Engineer: The target is the Escherichia coli lipoprotein YghG: CASHNENASLLAKKQAQNISQNLPIKSAGYTLVLAQSSGTTVKMTIISEAGTQTTQTPDAFLTSYQRQMCADPTVKLMITEGINYSITINDTRTGNQYQRKLDRTTCGIVKA

The starting design is an 89-residue minibinder: MSEEKRKEFLEEGRLIILNFLSAIGMFLNMYAFMMSDAARRAAEGDPEGFKEFRESIKDFKRKLKRTVKNETKELFEDLEKLYEEIKAA

Co-folded model of the target and the binder:
Amino acid sequence: CASHNENASLLAKKQAQNISQNLPIKSAGYTLVLAQSSGTTVKMTIISEAGTQTTQTPDAFLTSYQRQMCADPTVKLMITEGINYSITINDTRTGNQYQRKLDRTTCGIVKA
Amino acid sequence: MSEEKRKEFLEEGRLIILNFLSAIGMFLNMYAFMMSDAARRAAEGDPEGFKEFRESIKDFKRKLKRTVKNETKELFEDLEKLYEEIKAA
């Protein structure tokens, strides 16, 4: 019988593999270039490069994406199963890095 | 069959379904995010938004067909294996 942590790790690995098969994905001047799993964490790496136009700052982009992910029924289900997400933007224009962690706490997932 | 074995089969079946939902759901979530931004800008009259939205539709169509085909195949292969395990228990 698999433990909750073991099941969450398998789900995270599968999800990261599926995302990876569909990369790159571009939106609003940002490009998702890498998806990996580490334990129960799905790590997503996004870049913005010199010479690209972006319609949002990295903080605004991450806030918008976090809001959408936290509202998504599949993401909620995965977080309930023990998965968390680490979303990183590497802004190569400035060298700055921006990060959001999505889990039960940061998504505000509570029983109704 | 023991209660422990029964619980194992139930959990395996649940994981098979969750793997499928995870793969399809995240795929749809990523494209919903990408396309909604481009669609919003297109609705505001931004010509670059129209261009991005059309391009995202083409990309989505190609990748969706591949993803659904592959994930559906994997789902039913996994369910068949579970059936054989239950039958053999």

How does it sit?

Analyst: Its first helix supplies most of the interface. Binder Leu15 and Leu18 rest against target Leu11, Met30 and Tyr31 against target Ile25, and Phe33 against target Phe61, Ser64, Tyr65 and Gln68. From the second helix, Lys63, Arg66 and Thr67 hydrogen-bond around target Asn22, while Glu71 and Glu74 form salt bridges with target Lys14. All structures and outcomes here are computational predictions, not measurements.

Engineer: Rate F27L with M34F as a modification to binding.

Analyst: Beneficial, the predictions say, and both edits enter the parent sequence. Leu27 keeps phenylalanine's contact with target Asn22. Met34 touches target Lys26 and Ser27, whereas Phe34 also reaches Ile25, Leu32, Phe61 and Tyr65 and makes a backbone hydrogen bond to Ser27. The ring plausibly fills a hydrophobic hollow between strand and helix, though neither edit is tested alone.

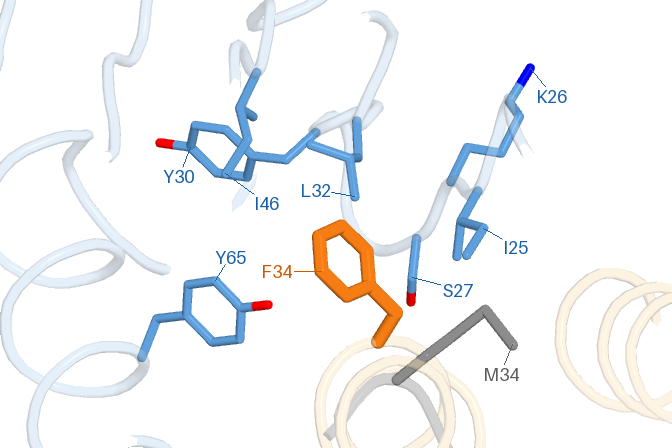
M34F, with the old side chain gray, the new one orange and target residues blue, including Ile25, Ser27, Leu32 and Tyr65. Only one of the repeated predictions is pictured each time, with dashes for its possible hydrogen bonds; the text counts only contacts that most of the models share.

Engineer: Is the combination of L15N, E71A and E74K harmful or helpful to the complex?

Analyst: Harmful, as modelled, so the parent sequence stays. Asn15 trades leucine's packing against target Leu10 and Leu11 for a hydrogen bond to Asn7. Both salt bridges to target Lys14 disappear, and binder Lys74 brings a like charge. Lost hydrophobic cover and lost charge pairing could each contribute.

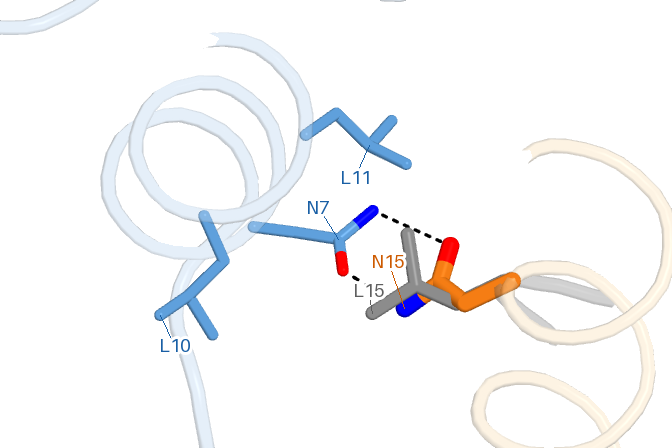
L15N beside target Asn7, Leu10 and Leu11.

Engineer: Evaluate S22G, M30Q and S36Q against the parent sequence.

Analyst: This variant is predicted to outperform it slightly and is carried forward. Gly22 only grazes target Met78, where serine packs. Gln30 holds target Ile25 but gives up Ile19, which binder Met26 now reaches. Gln36 hydrogen-bonds to target Gln68, where the shorter serine has no lasting contact. That bond may outweigh the lost packing, but the edits cannot be separated.

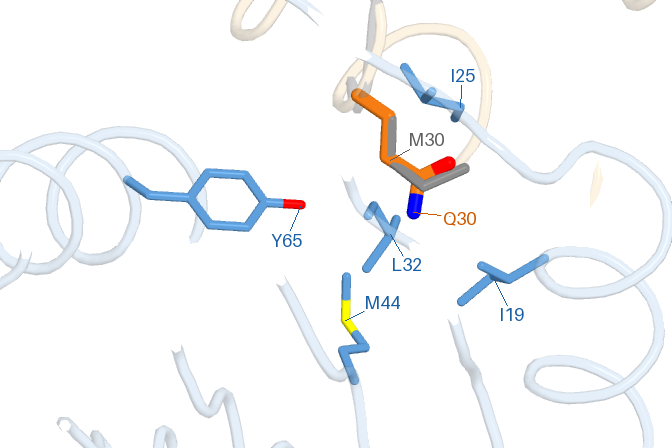
M30Q among target Ile19, Ile25, Leu32, Met44 and Tyr65.

Engineer: How do you rate Q30G, F33M and Q36S?

Analyst: Very harmful, by prediction, and they are dropped. Gly30 loses target Ile25, and Ser36 loses the bond to target Gln68. Met33 keeps the same neighbours and adds a backbone hydrogen bond to Gln68, but offers no ring to target Phe61 and Tyr65. Glycine may also leave a gap and loosen the helix. Any of these could share the blame.

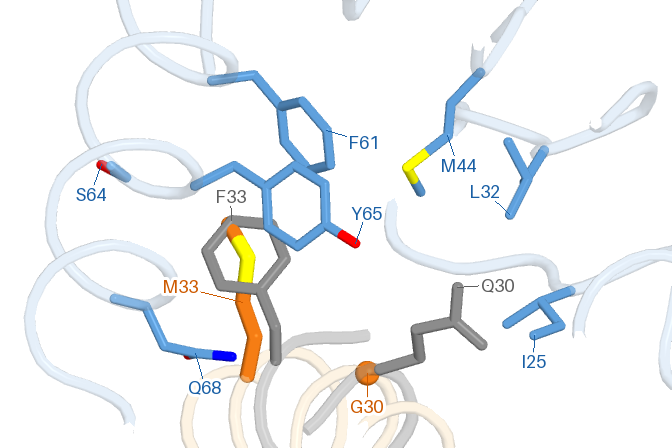
F33M and Q30G with target Ile25, Phe61, Ser64, Tyr65 and Gln68.

Engineer: Is E71Q harmful or helpful?

Analyst: Neither; it is computed as roughly neutral and is not kept. The salt bridge to target Lys14 gives way to a hydrogen bond with target Asn18. Binder Glu74 still pairs with that lysine, which may make the charge at 71 dispensable.

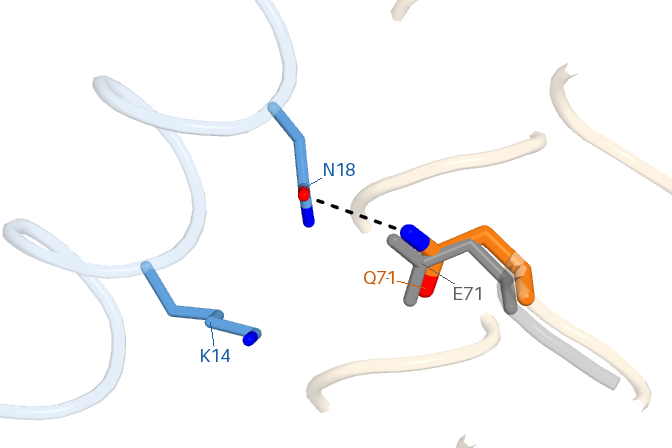
E71Q near target Lys14 and Asn18.

Engineer: How does Q30D with E74W compare with the parent sequence?

Analyst: It is expected to underperform, so it is set aside. Asp30 still touches target Ile25 and gains a hydrogen bond to Tyr65, but a charge in such nonpolar surroundings may be costly. Trp74 merely brushes target Lys14, giving up the salt bridge. Binder Asn29 also loses its hydrogen bond to target Asp72, so there is no single clear cause.

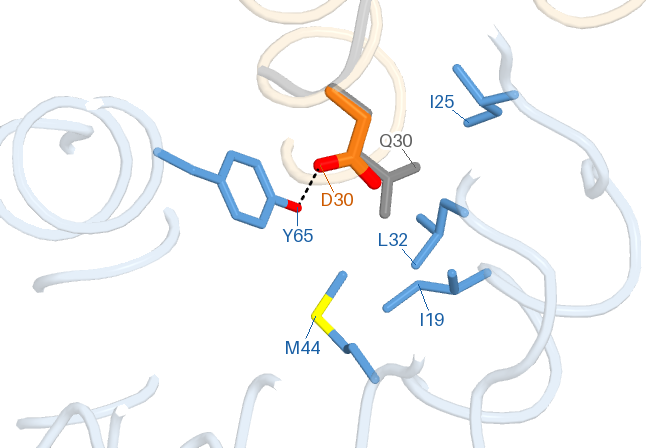
Q30D among target Ile19, Ile25, Leu32, Met44 and Tyr65.

Engineer: Rate L21I as a modification.

Analyst: Most likely neutral, going by the model, and the parent sequence stands. Leu21 skims target Thr74 and Leu77, while isoleucine, branched nearer the backbone, settles against Leu77. Elsewhere, binder Glu71 loses its salt bridge and binder Phe34 loses target Lys26, perhaps offsetting the gain.

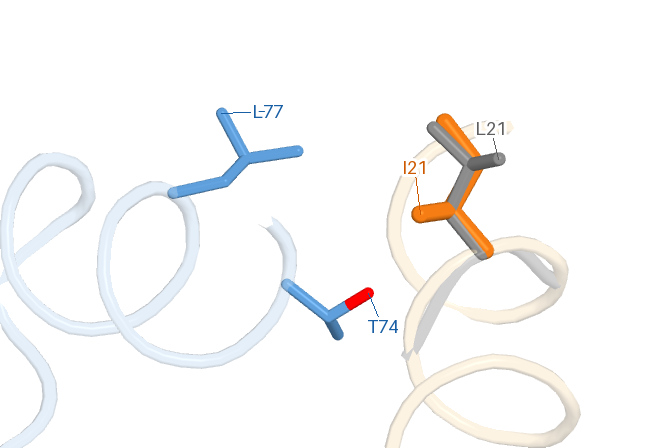
L21I beside target Thr74 and Leu77.

Engineer: Does Y31M harm or help the complex?

Analyst: Neither, in the prediction, so tyrosine stays. Met31 lacks tyrosine's contact with target Ile25, but binder Phe60 now meets that residue and may compensate.

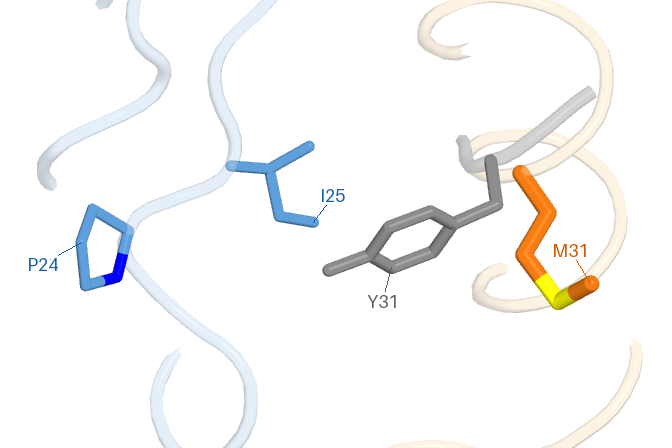
Y31M near target Pro24 and Ile25.

Engineer: Evaluate A38P against the parent sequence.

Analyst: It comes out slightly ahead in the model and is adopted. Alanine and proline both only graze target Ser27, so the contacts do not explain the gain. Proline restricts the backbone and might adjust the local shape, but that is conjecture.

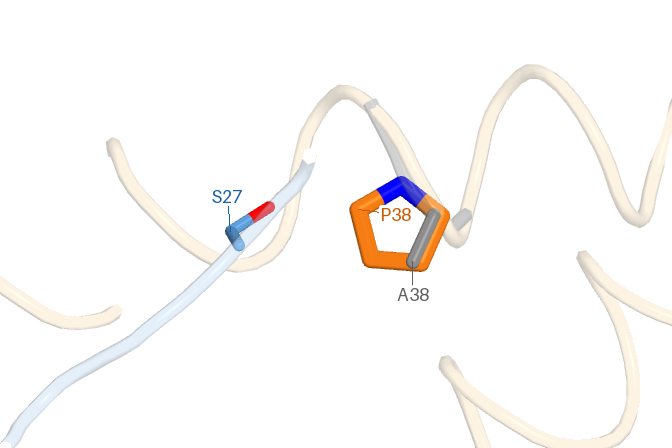
A38P beside target Ser27.

Engineer: What is your rating of P38Q with K63S?

Analyst: Predicted to be harmful, and neither edit is retained. Gln38 gains a hydrogen bond to the backbone of target Lys26 and packing against Ser27. However, Ser63 hardly reaches target Asn22, whereas the long lysine lies along it and bonds to the backbone of Asn22 and Pro24. Losing that anchor is a plausible cause, though removing the proline may matter too.

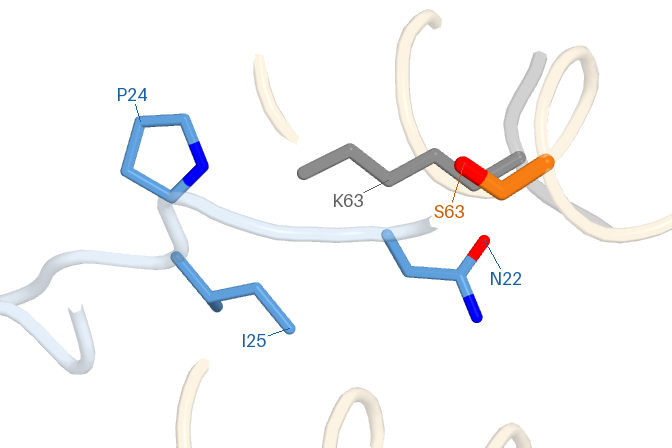
K63S with target Asn22, Pro24 and Ile25.

Engineer: Is L21I harmful or helpful now that the parent sequence carries Pro38?

Analyst: Slightly helpful, as computed, and it is carried forward. Ile21 again turns a glancing touch into packing against target Leu77, this time with no losses elsewhere. Given the earlier neutral result, the benefit looks small and dependent on context.

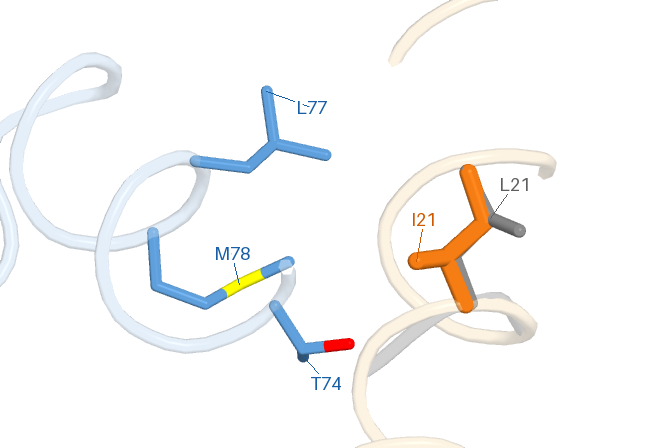
L21I with target Thr74, Leu77 and Met78.

Engineer: How does E8M compare with the parent sequence?

Analyst: It is predicted to match it and is not adopted. Glu8 touches target Cys1, while Met8 finds no stable partner and binder Glu4 takes over the contact. This edge of the interface seems to matter little.

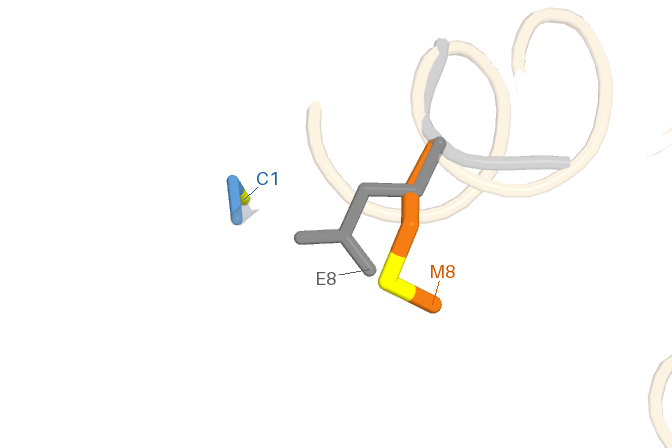
E8M near target Cys1.

Engineer: Rate A32N.

Analyst: Neutral, the model suggests, so alanine remains. Either side chain only brushes target Gln68, and the added amide finds no steady hydrogen bond with the target.

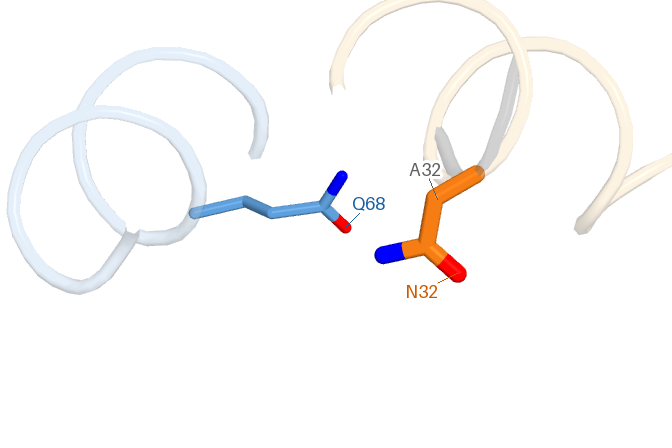
A32N beside target Gln68.

Engineer: Is D37T harmful or helpful?

Analyst: Neither; predicted binding is about the same, and aspartate stays. Both residues rest against target Ala28, which suggests that this contact does not need a negative charge.

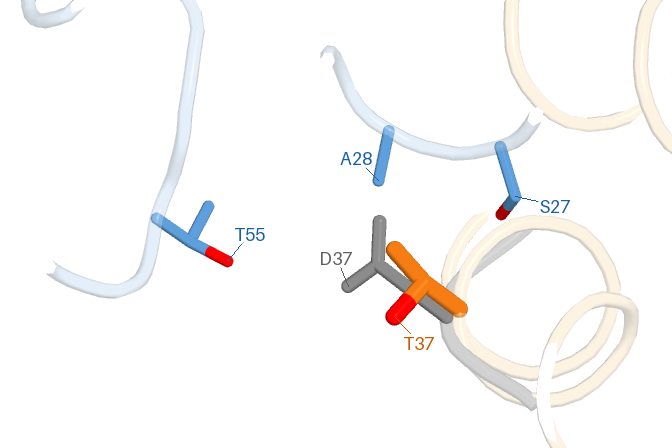
D37T with target Ser27, Ala28 and Thr55.

Engineer: Evaluate A32S with E85D against the parent sequence.

Analyst: The variant is expected to match it and is not kept. Ser32 turns alanine's faint contact with target Gln68 into a hydrogen bond, while binder position 85 has no lasting target contact either way. The new bond may simply replace one with water.

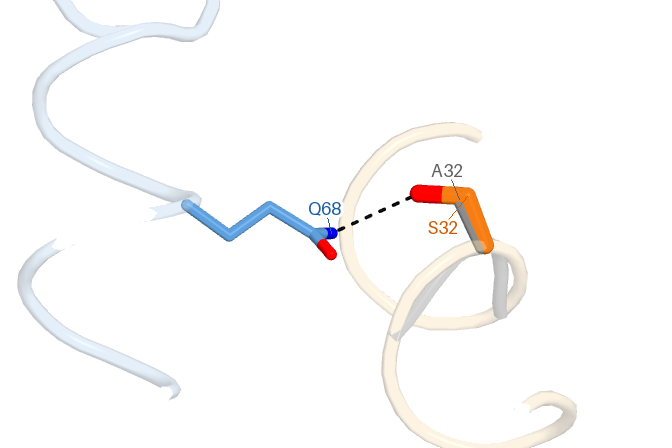
A32S beside target Gln68.

Engineer: Which variant ranks best overall?

Analyst: The one carrying L21I, S22G, F27L, M30Q, M34F, S36Q and A38P. It is predicted to be far better than the starting design, and its interface is modelled with confidence: MSEEKRKEFLEEGRLIILNFIGAIGMLLNQYAFFMQDPARRAAEGDPEGFKEFRESIKDFKRKLKRTVKNETKELFEDLEKLYEEIKAA

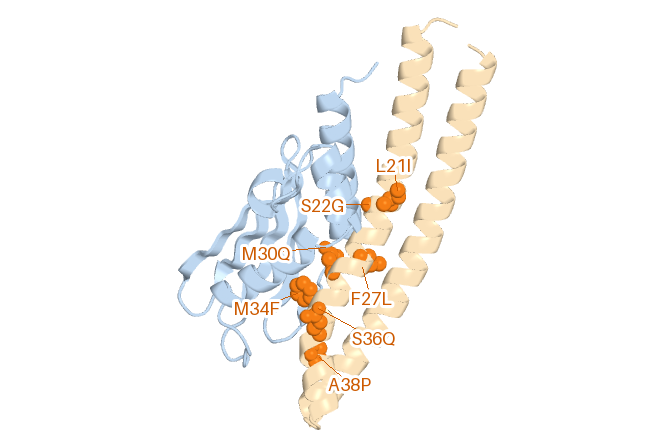
The whole final complex, with the target pale blue, the binder pale orange and side chains that differ from the start as orange spheres.

Engineer: What does this target want from a binder?

Analyst: The predictions favor a long hydrophobic face on the first helix. That means aliphatic side chains at binder 15, 18 and 21 for target Leu10, Leu11 and Leu77, and aromatic rings at 33 and 34 for target Phe61 and Tyr65. Binder 30 seems to suit a long, uncharged side chain against target Ile25.

Around that face, they favor polar residues with enough reach: binder Gln36 for target Gln68, Lys63 for the target backbone at Asn22 and Pro24, and Glu74 for target Lys14. Proline at binder 38 gives a slight edge. Binder Arg14, Asn29, Arg66 and Thr67 also make polar contacts, but no variant tests them, and positions 8, 31, 32, 37 and 71 tolerate the single edits tried.

The predictions disfavor variants that make 15 polar, put glycine or aspartate at 30, remove the ring at 33, shorten 63 or remove the acid at 74. Each of those edits comes with others, so the individual warnings are inferences. Every lower-ranked variant also gains a hydrogen bond, which suggests that a new bond is poor compensation for lost packing or an established polar anchor.